# Fitting an antibody to the strands of NapD

Our target is NapD, a small bacterial chaperone. The site we are looking at is made mostly of beta strands, along with some loop residues, including the end of the chain shown.

Here is the target: MNISGVVVHTLPENAAALQEQIAALAGVEVHATQDDGRMVITIEDTPEIGPAETLMQVQNLPGVLSAAMIYNYCDE

And here is our starting antibody Fv: VH: EVKLDETGGGLVQPGRPMKLSCVASGFTLSEYFMNWVRQSPEKGLEWVAQIFYVDGEDETYYSDSVKGRFTISRDDSKSSVYLQMNNLRVEDMGIYYCTGGKGDPDYWGQGTSVTVSS VL: DVVMTQTPLSLPVSLGDQASISCRSSQSFSKRLSKQLLRWYLQKPGQSPKVLIYKASKLDSGVPDRFSGSGSGTDFTLKISRVEAEDLGVYFCSQHLLFSITFGGGTKLEIK

Here is the predicted structure of the unmutated complex.
Amino acid sequence: MNISGVVVHTLPENAAALQEQIAALAGVEVHATQDDGRMVITIEDTPEIGPAETLMQVQNLPGVLSAAMIYNYCDE
Amino acid sequence: EVKLDETGGGLVQPGRPMKLSCVASGFTLSEYFMNWVRQSPEKGLEWVAQIFYVDGEDETYYSDSVKGRFTISRDDSKSSVYLQMNNLRVEDMGIYYCTGGKGDPDYWGQGTSVTVSS
Amino acid sequence: DVVMTQTPLSLPVSLGDQASISCRSSQSFSKRLSKQLLRWYLQKPGQSPKVLIYKASKLDSGVPDRFSGSGSGTDFTLKISRVEAEDLGVYFCSQHLLFSITFGGGTKLEIK
């Protein structure tokens, strides 16, 4: 059981649209944003794919400058 | 043993600057999420700023109430975290705690008092 | 804006009583994540806050088993089965996800 805490960097003008796209991905929640285009998301594993594959999907969205896993919640 | 020791508080007039220091012992600063949290009777506990090290750089974050006025920084060679507070306001007064953790239970210092008064 | 609401604000007790403190978050996380983020602190008079419970239900080292934590989603509870004098002080809940850090307003546990 893994939940990854991820910081995403975007341009501020793209942040609202990207937030919607990112939140639509399975296992992803958007939790906090900064006015400079940074946001905190979490990525949970799903039965189909793990957090690493989902992180790659976030990283590959047009307008995402970077996405880095900062913290991993592992209950077991 | 982990120990956090804050200094630098005191009396300051509104509009003036003040710098707080937090000396950490018993752990490597770059491996921890370090924060400043303040406490006042009116607002209780309020997160102020955070610093952590990732991919060769410090990432810093600020609450909206202090953004643009406060700067968190660290100096690994002195095992210290700092909070530079500019343009202090009466609403900034309180006890400032340095905290640290790796995402599980955090460590708190004893706090340093900041009084903002004309 | 994320708000954590604690009830009651003041909880007068007699020693040996059971005590129960509620914490409600305005921010909705998944049930799994909400538990991982939820902490309880006790601040005794003249001291800094000290963690009691993390991950909603796990006792920190040295915390007596008369303390318990439960809950998920937006609603969390701390219970003390038999209050002792050393338990008096102010209890805070908190959710802490990277730079998304919020504290409850506190509950003062005090003698009737």
């Amino acid at each position: 059981m893994n939940i990854s805490g991820v910081v995403v960097h975007t341009l501020p003008e793209n942040a609202a649209a990207l937030q919607e796209q990112i939140a639509a991905l399975a296992g992803v929640e958007v939790h906090a944003t900064q006015d400079d285009g940074r946001m905190v998301i979490t990525i949970e594993d799903t039965p189909e794919i793990g957090p690493a594959e989902t992180l790659m999907q976030v990283q590959n969205l047009p307008g995402v400058l970077s996405a880095a896993m900062i913290y991993n919640y592992c209950d077991e | 043993e982990v120990k956090l020791d804050e200094t630098g508080g005191g009396l300051v007039q509104p509009g003036r600057p003040m710098k707080l220091s937090c000396v950490a012992s018993g752990f490597t600063l770059s491996e921890y999420f370090m924060n400043w949290v303040r406490q006042s009777p009116e607002k209780g506990l309020e997160w102020v700023a955070q610093i952590f090290y990732v991919d060769g750089e410090d990432e810093t974050y600020y609450s909206d109430s202090v953004k643009g006025r406060f700067t968190i920084s660290r100096d690994d060679s002195k095992s210290s975290v700092y909070l530079q507070m500019n343009n202090l306001r009466v609403e900034d007064m309180g006890i400032y705690y340095c905290t640290g953790g790796k995402g599980d239970p955090d460590y708190w210092g004893q706090g340093t008092s900041v009084t903002v008064s004309s | 804006d994320v708000v954590m609401t604690q009830t009651p604000l003041s909880l007068p007790v007699s020693l040996g009583d059971q005590a129960s403190i509620s914490c409600r978050s305005s921010q909705s996380f998944s049930k799994r994540l909400s538990k991982q983020l939820l902490r309880w602190y006790l601040q005794k008079p003249g001291q800094s806050p000290k963690v009691l419970i993390y991950k909603a239900s796990k006792l920190d080292s040295g915390v007596p088993d008369r303390f318990s934590g439960s809950g998920s989603g937006t609603d969390f509870t701390l219970k003390i089965s038999r209050v002792e004098a050393e338990d008096l002080g102010v209890y805070f809940c908190s959710q802490h996800l990277l730079f998304s850090i919020t504290f409850g307003g506190g509950t003062k546990l005090e003698i009737k």

Every structure and outcome that follows comes from computation, with nothing measured at the bench. Antibody residues carry HC or LC, for heavy or light chain, and unlabelled residues belong to NapD. Numbering runs sequentially along each chain. Each step mutates the best design so far, the parent, and is judged against it.

## The light-chain loops and the Ile70 patch

Our first step pairs LC Q36Y with LC F99L. The glutamine rests on Tyr73, and the phenylalanine covers Ala32, Gln34 and Val40. The pair is predicted to be harmless, but brings no gain, so the parent stays. LC Tyr36 adds Ile3 and hydrogen bonds to Asp75, while LC Leu99 loses Gln34 and nearby leucines lose some packing. Gains and losses may cancel.

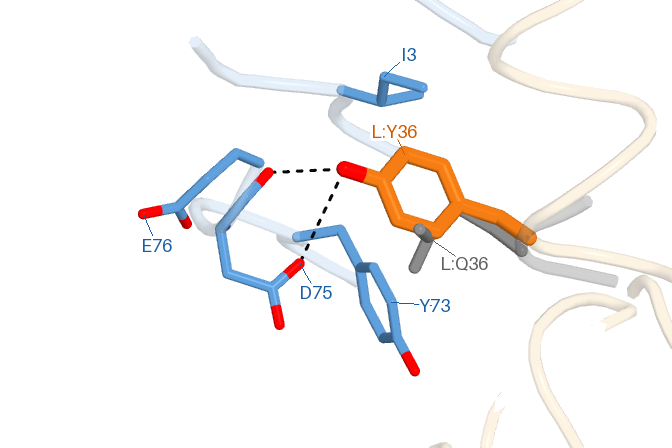
LC Q36Y beside Ile3, Tyr73, Asp75 and Glu76, with the old side chain gray, the new one orange and target residues blue. Throughout, dashed lines are the polar contacts of just the one model drawn; the text follows the consensus of the predictions, so the two can differ.

Now take HC F33L with HC F52M. Both phenylalanines lie against Ile70, and HC Phe33 also meets Tyr71. Again the prediction is harmless, and we keep the parent. HC Met52 holds Ile70, while HC Leu33 only grazes it and leaves Tyr71. Neither ring seems essential here.

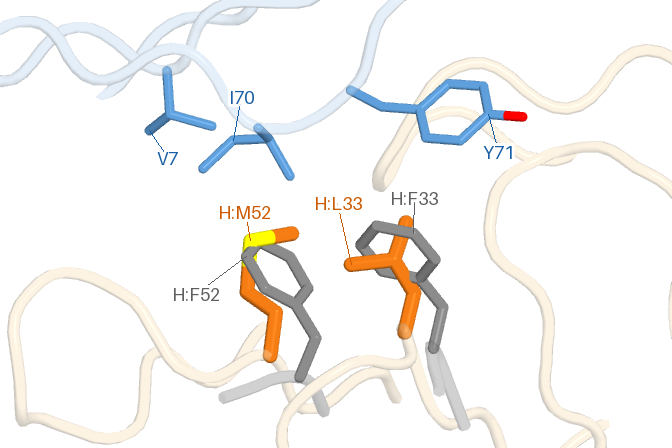
HC F52M and HC F33L near Val7, Ile70 and Tyr71.

Next comes a single mutation, LC S100L, at a serine that just brushes Ala32. It is predicted to be helpful and gives us a new parent. The leucine settles against His31 and Ala32, although LC Leu33 loses His31. A larger nonpolar side chain probably buries surface that serine leaves open.

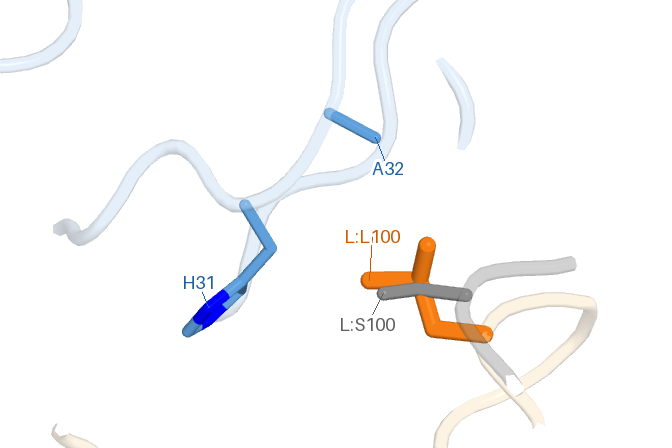
LC S100L with target residues His31 and Ala32.

## Around Ile3, Glu44 and His31

We combine HC F52G with LC R32L. The phenylalanine touches Ile70; the arginine lies along Met1 and Ile3 and forms a salt bridge with Glu44. This step is predicted to be harmful, so we drop it. Glycine makes no lasting contact, and leucine keeps Met1 and Ile3 and reaches Asp75, but cannot pair with a charge. Either loss could be responsible.

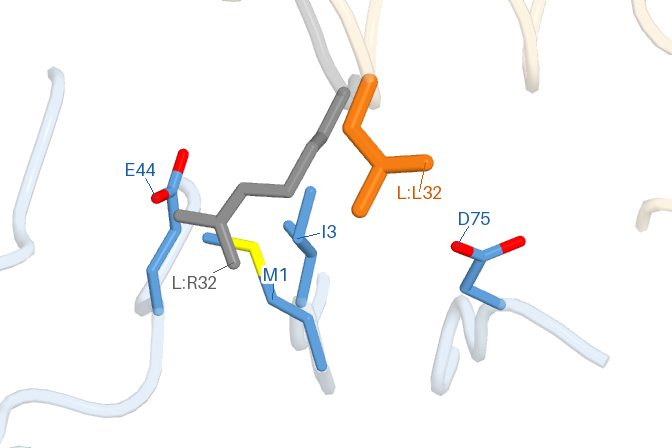
LC R32L among Met1, Ile3, Glu44 and Asp75.

What about LC L33P with LC F99L? The leucine sits on Ile3, Thr42 and Tyr73, the phenylalanine on Gln34 and Val40. The prediction is harmful, and the parent stands. LC Leu99 keeps both partners, but LC Pro33 scarcely reaches Ile3, and LC Ser30 and LC Arg32 release Glu44. Proline plausibly reshapes the loop as well as removing packing.

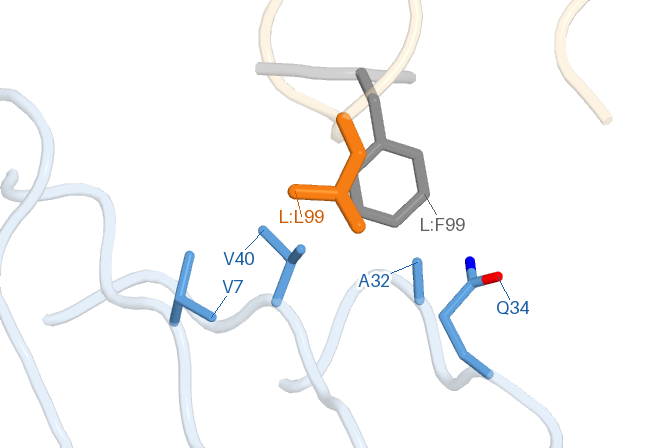
LC F99L near Val7, Ala32, Gln34 and Val40.

In the next step, LC K55Y replaces a lysine paired with Glu76, and LC L100T replaces the leucine on His31 and Ala32. Together they are predicted to be harmful, and neither is kept. The tyrosine finds no stable partner, the threonine only skims Ala32, and LC Ser30 loses its bond to Glu44. Lost charge and shorter reach may both contribute.

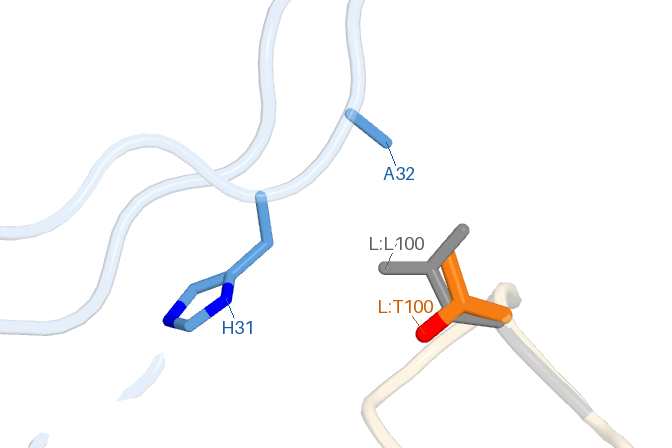
LC L100T beside His31 and Ala32.

LC H96L changes a histidine at the fringe of Tyr73. This mutation is predicted to be harmless, and we leave it behind. Leucine makes the same faint contact, suggesting that this position contributes little to the interface.

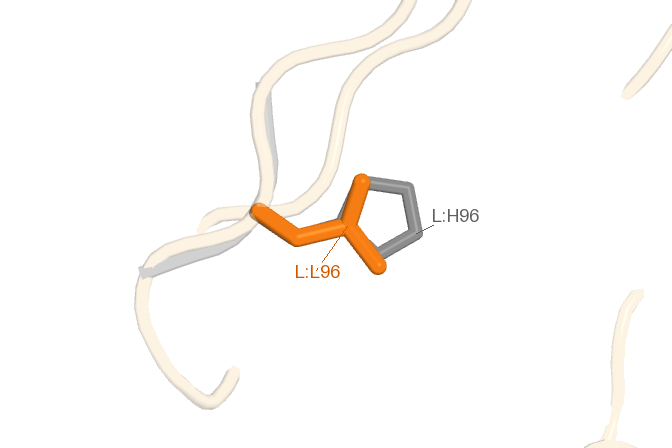
LC H96L, with no target residue near enough to draw.

Now LC F29Y accompanies LC F99L. The first ring lies on His31, the second on Gln34 and Val40. The predicted effect is harmless, with no change of parent. LC Tyr29 retains His31, and LC Leu99 retains only Val40, so the packing on Gln34 looks dispensable in this setting.

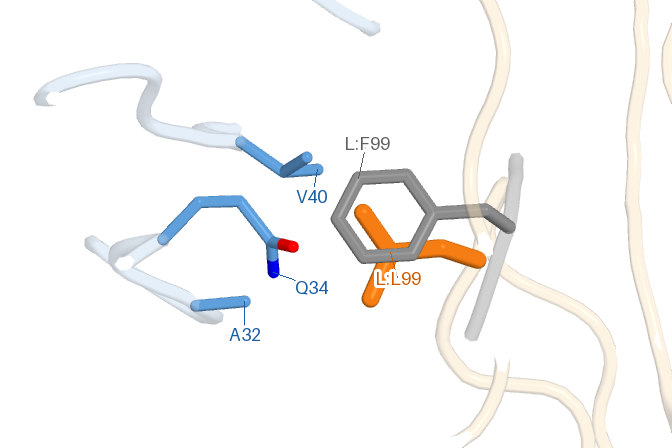
LC F99L with Ala32, Gln34 and Val40.

We turn to HC G103S with LC L33Y. The glycine hardly meets Tyr71, while the leucine covers Ile3, Thr42 and Tyr73. The combination is predicted to be harmful and is set aside. HC Ser103 remains marginal. LC Tyr33 keeps Ile3 but trades Thr42 and Tyr73 for Met1 and Glu44, and LC Ser30 loses its Glu44 bond. Like proline, tyrosine may have an awkward shape for the space leucine fills.

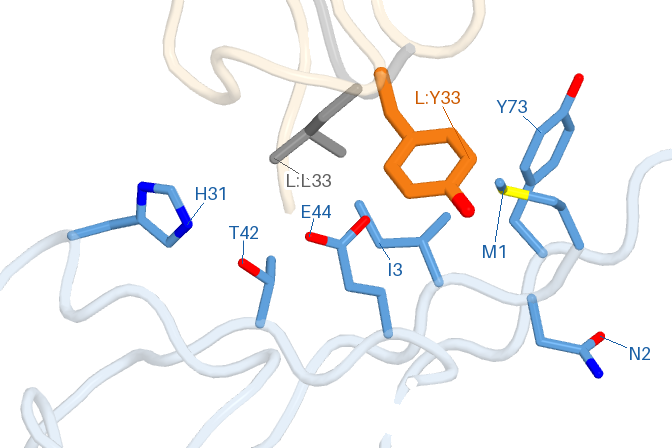
LC L33Y amid Met1, Asn2, Ile3, His31, Thr42, Glu44 and Tyr73.

## The Ile70 backbone and the His31–Val40 surface

HC Y53R and HC G56D change two residues with no consistent hold on NapD. This pair is predicted to be helpful, and both go forward. HC Arg53 hydrogen bonds to the backbone of Ile70, and HC Asp56 rests against that residue. HC Phe52 gains Val7, while HC Val54 leaves Ile70. Arginine's long reach to the backbone is an attractive explanation, but we cannot divide the credit.

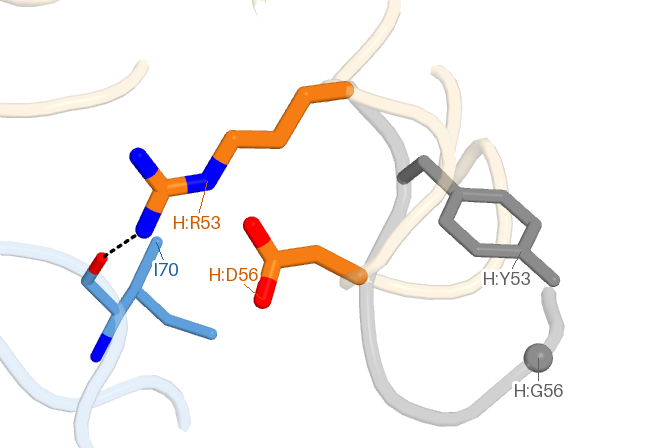
HC Y53R and HC G56D around Ile70.

From this parent we try HC K102E with LC L100R. The lysine grazes Tyr71, and the leucine now spans His31, Ala32 and Val40. Harmful is the prediction, so we keep neither. HC Glu102 gains a backbone hydrogen bond with Tyr71, but LC Arg100 makes no settled contact, and HC Arg53 loses its bond. A long, charged side chain probably suits this largely nonpolar spot poorly.

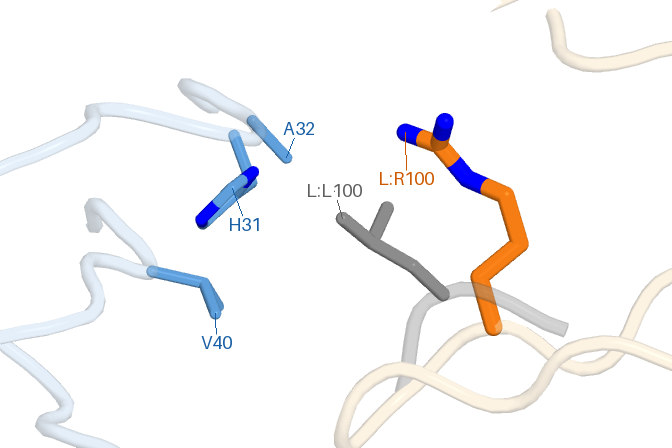
LC L100R near His31, Ala32 and Val40.

Next, HC R53Y and HC D56L replace the arginine bonded to Ile70 and the aspartate lying against it. The step is predicted to be harmful and is discarded. Leucine still contacts Ile70, but the restored tyrosine only brushes it. That fits a role for the backbone bond, though aspartate could matter too.

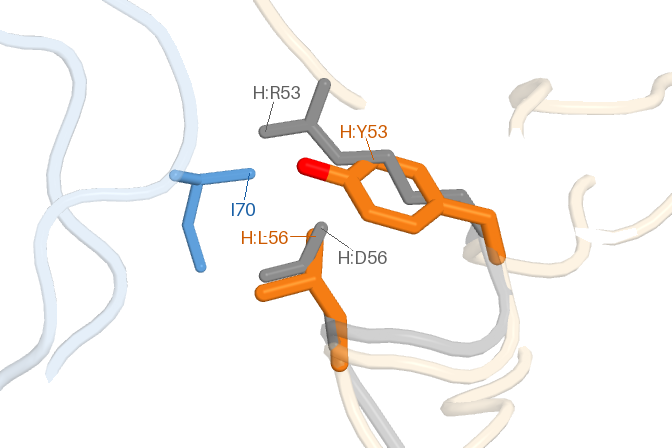
HC D56L and HC R53Y beside Ile70.

Consider LC L97F with LC L100G. LC Leu97 contacts His31, Val40, Thr42 and Tyr73, and LC Leu100 contacts His31, Ala32 and Val40. This is predicted to be very harmful, and the parent remains. Phenylalanine manages only a glancing touch on His31, glycine holds nothing, and the backbone hydrogen bonds with Ile70 and Tyr73 disappear. Extra bulk at one position and a gap at the other may unseat the antibody.

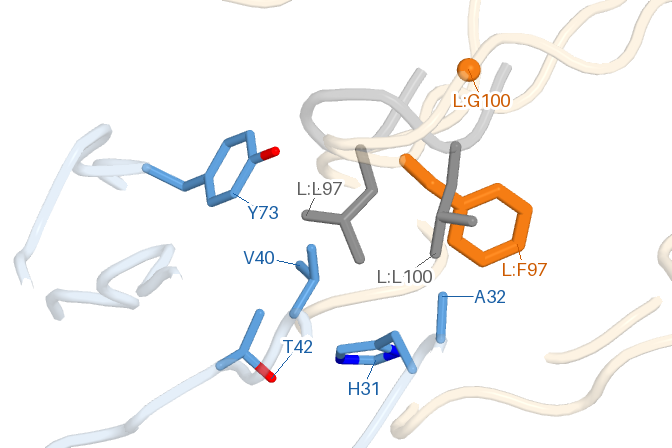
LC L97F and LC L100G with His31, Ala32, Val40, Thr42 and Tyr73.

LC L100H alone replaces that same leucine on His31, Ala32 and Val40. It too is predicted to be very harmful, and we drop it. Histidine keeps only Ala32, those same two backbone bonds vanish, and HC Phe52 leaves Val7. Here one mutation accounts for the result. A flat, polar ring apparently cannot reproduce leucine's fit, and the disturbance reaches both chains.

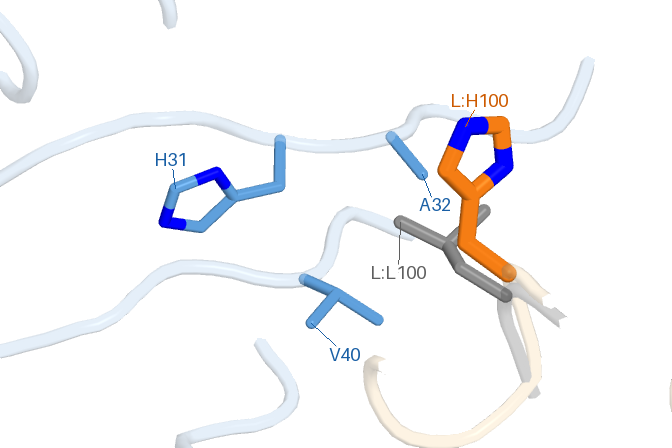
LC L100H beside His31, Ala32 and Val40.

## The first light-chain loop and its neighbours

Now we pair LC F29Y with LC Q36L. The phenylalanine touches His31, and the glutamine touches Tyr73 and Cys74. The mutations are predicted to be helpful, and both join the parent. LC Tyr29 keeps His31, LC Leu36 adds Ile3 and Asp75, and LC Lys55 bonds to the backbone of Cys74. Since LC F29Y appears earlier in a harmless pair, leucine's broader packing is the likelier cause, though it is not tested alone.

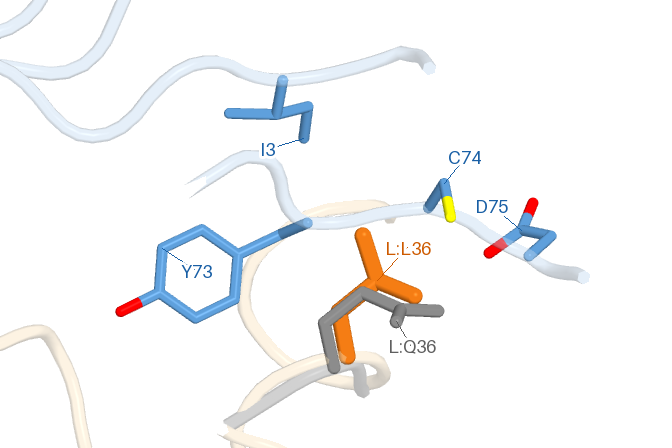
LC Q36L among Ile3, Tyr73, Cys74 and Asp75.

LC Y29L and LC S30E change the ring on His31 and the serine hydrogen bonded to Glu44. We get a harmful prediction and retain the parent. Leucine hardly reaches His31, and glutamate puts a negative charge beside Glu44. HC Arg53 and HC Asp56 also lose Ile70. Repulsion and reduced packing are both plausible causes.

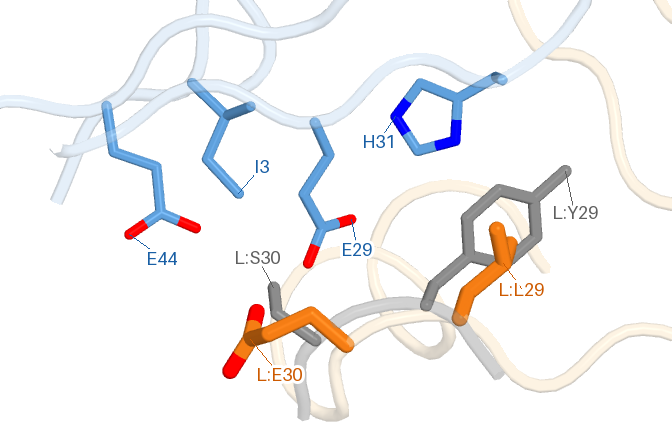
LC S30E and LC Y29L near Ile3, Glu29, His31 and Glu44.

Then comes LC L36F with LC L97G. The first leucine meets Ile3, Tyr73, Cys74 and Asp75; the second meets His31, Val40, Thr42 and Tyr73. The step is predicted to be very harmful and is not kept. Phenylalanine retains only Ile3 and Tyr73, while glycine just skims His31 and Val40. Removing a central side chain probably leaves a cavity, although both mutations may contribute.

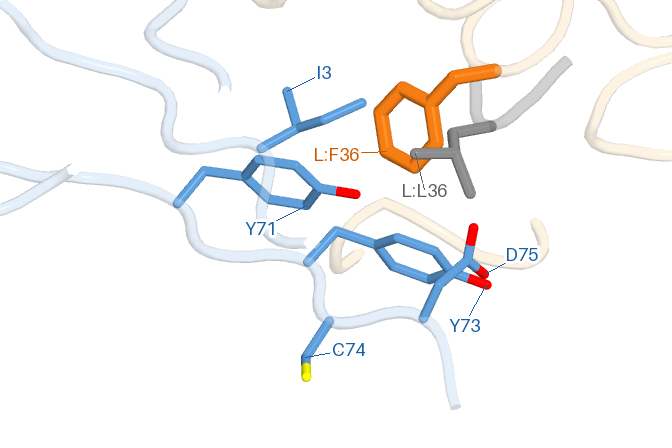
LC L36F with Ile3, Tyr71, Tyr73, Cys74 and Asp75.

## The whole interface

Our best design carries HC Y53R, HC G56D, LC F29Y, LC Q36L and LC S100L. It is predicted to be far better than the start, and its interface is modelled with confidence.

Here is its sequence: VH: EVKLDETGGGLVQPGRPMKLSCVASGFTLSEYFMNWVRQSPEKGLEWVAQIFRVDDEDETYYSDSVKGRFTISRDDSKSSVYLQMNNLRVEDMGIYYCTGGKGDPDYWGQGTSVTVSS VL: DVVMTQTPLSLPVSLGDQASISCRSSQSYSKRLSKLLLRWYLQKPGQSPKVLIYKASKLDSGVPDRFSGSGSGTDFTLKISRVEAEDLGVYFCSQHLLFLITFGGGTKLEIK

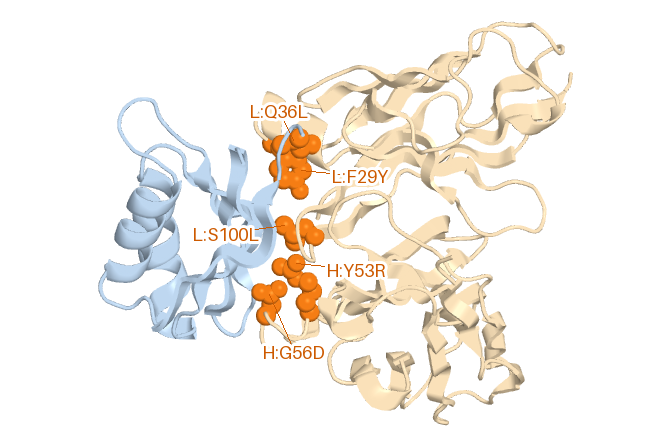
The final complex, with NapD pale blue, the antibody pale orange and side chains that differ from the start as orange spheres.

So what does NapD want? The predictions favor medium-sized nonpolar side chains across its strands. The clearest case is LC Leu100 on His31, Ala32 and Val40, where single mutations place leucine above serine and far above histidine. Paired mutations also point to LC Leu97 in the middle, LC Leu33 on Ile3 and Thr42, and LC Leu36 between Ile3 and the chain's end. Either phenylalanine or tyrosine seems to serve at LC 29.

Around that core, the predictions favor well-matched polar partners: HC Arg53 at the Ile70 backbone, accompanied by HC Asp56, and LC Ser30 and LC Arg32 at Glu44. HC 33, LC 96 and LC 99 appear more forgiving. Designs are expected to fare worse when the central leucines shrink to glycine, grow into rings or turn polar, when proline enters at LC 33, or when Glu44 loses its positive partner or faces another acid.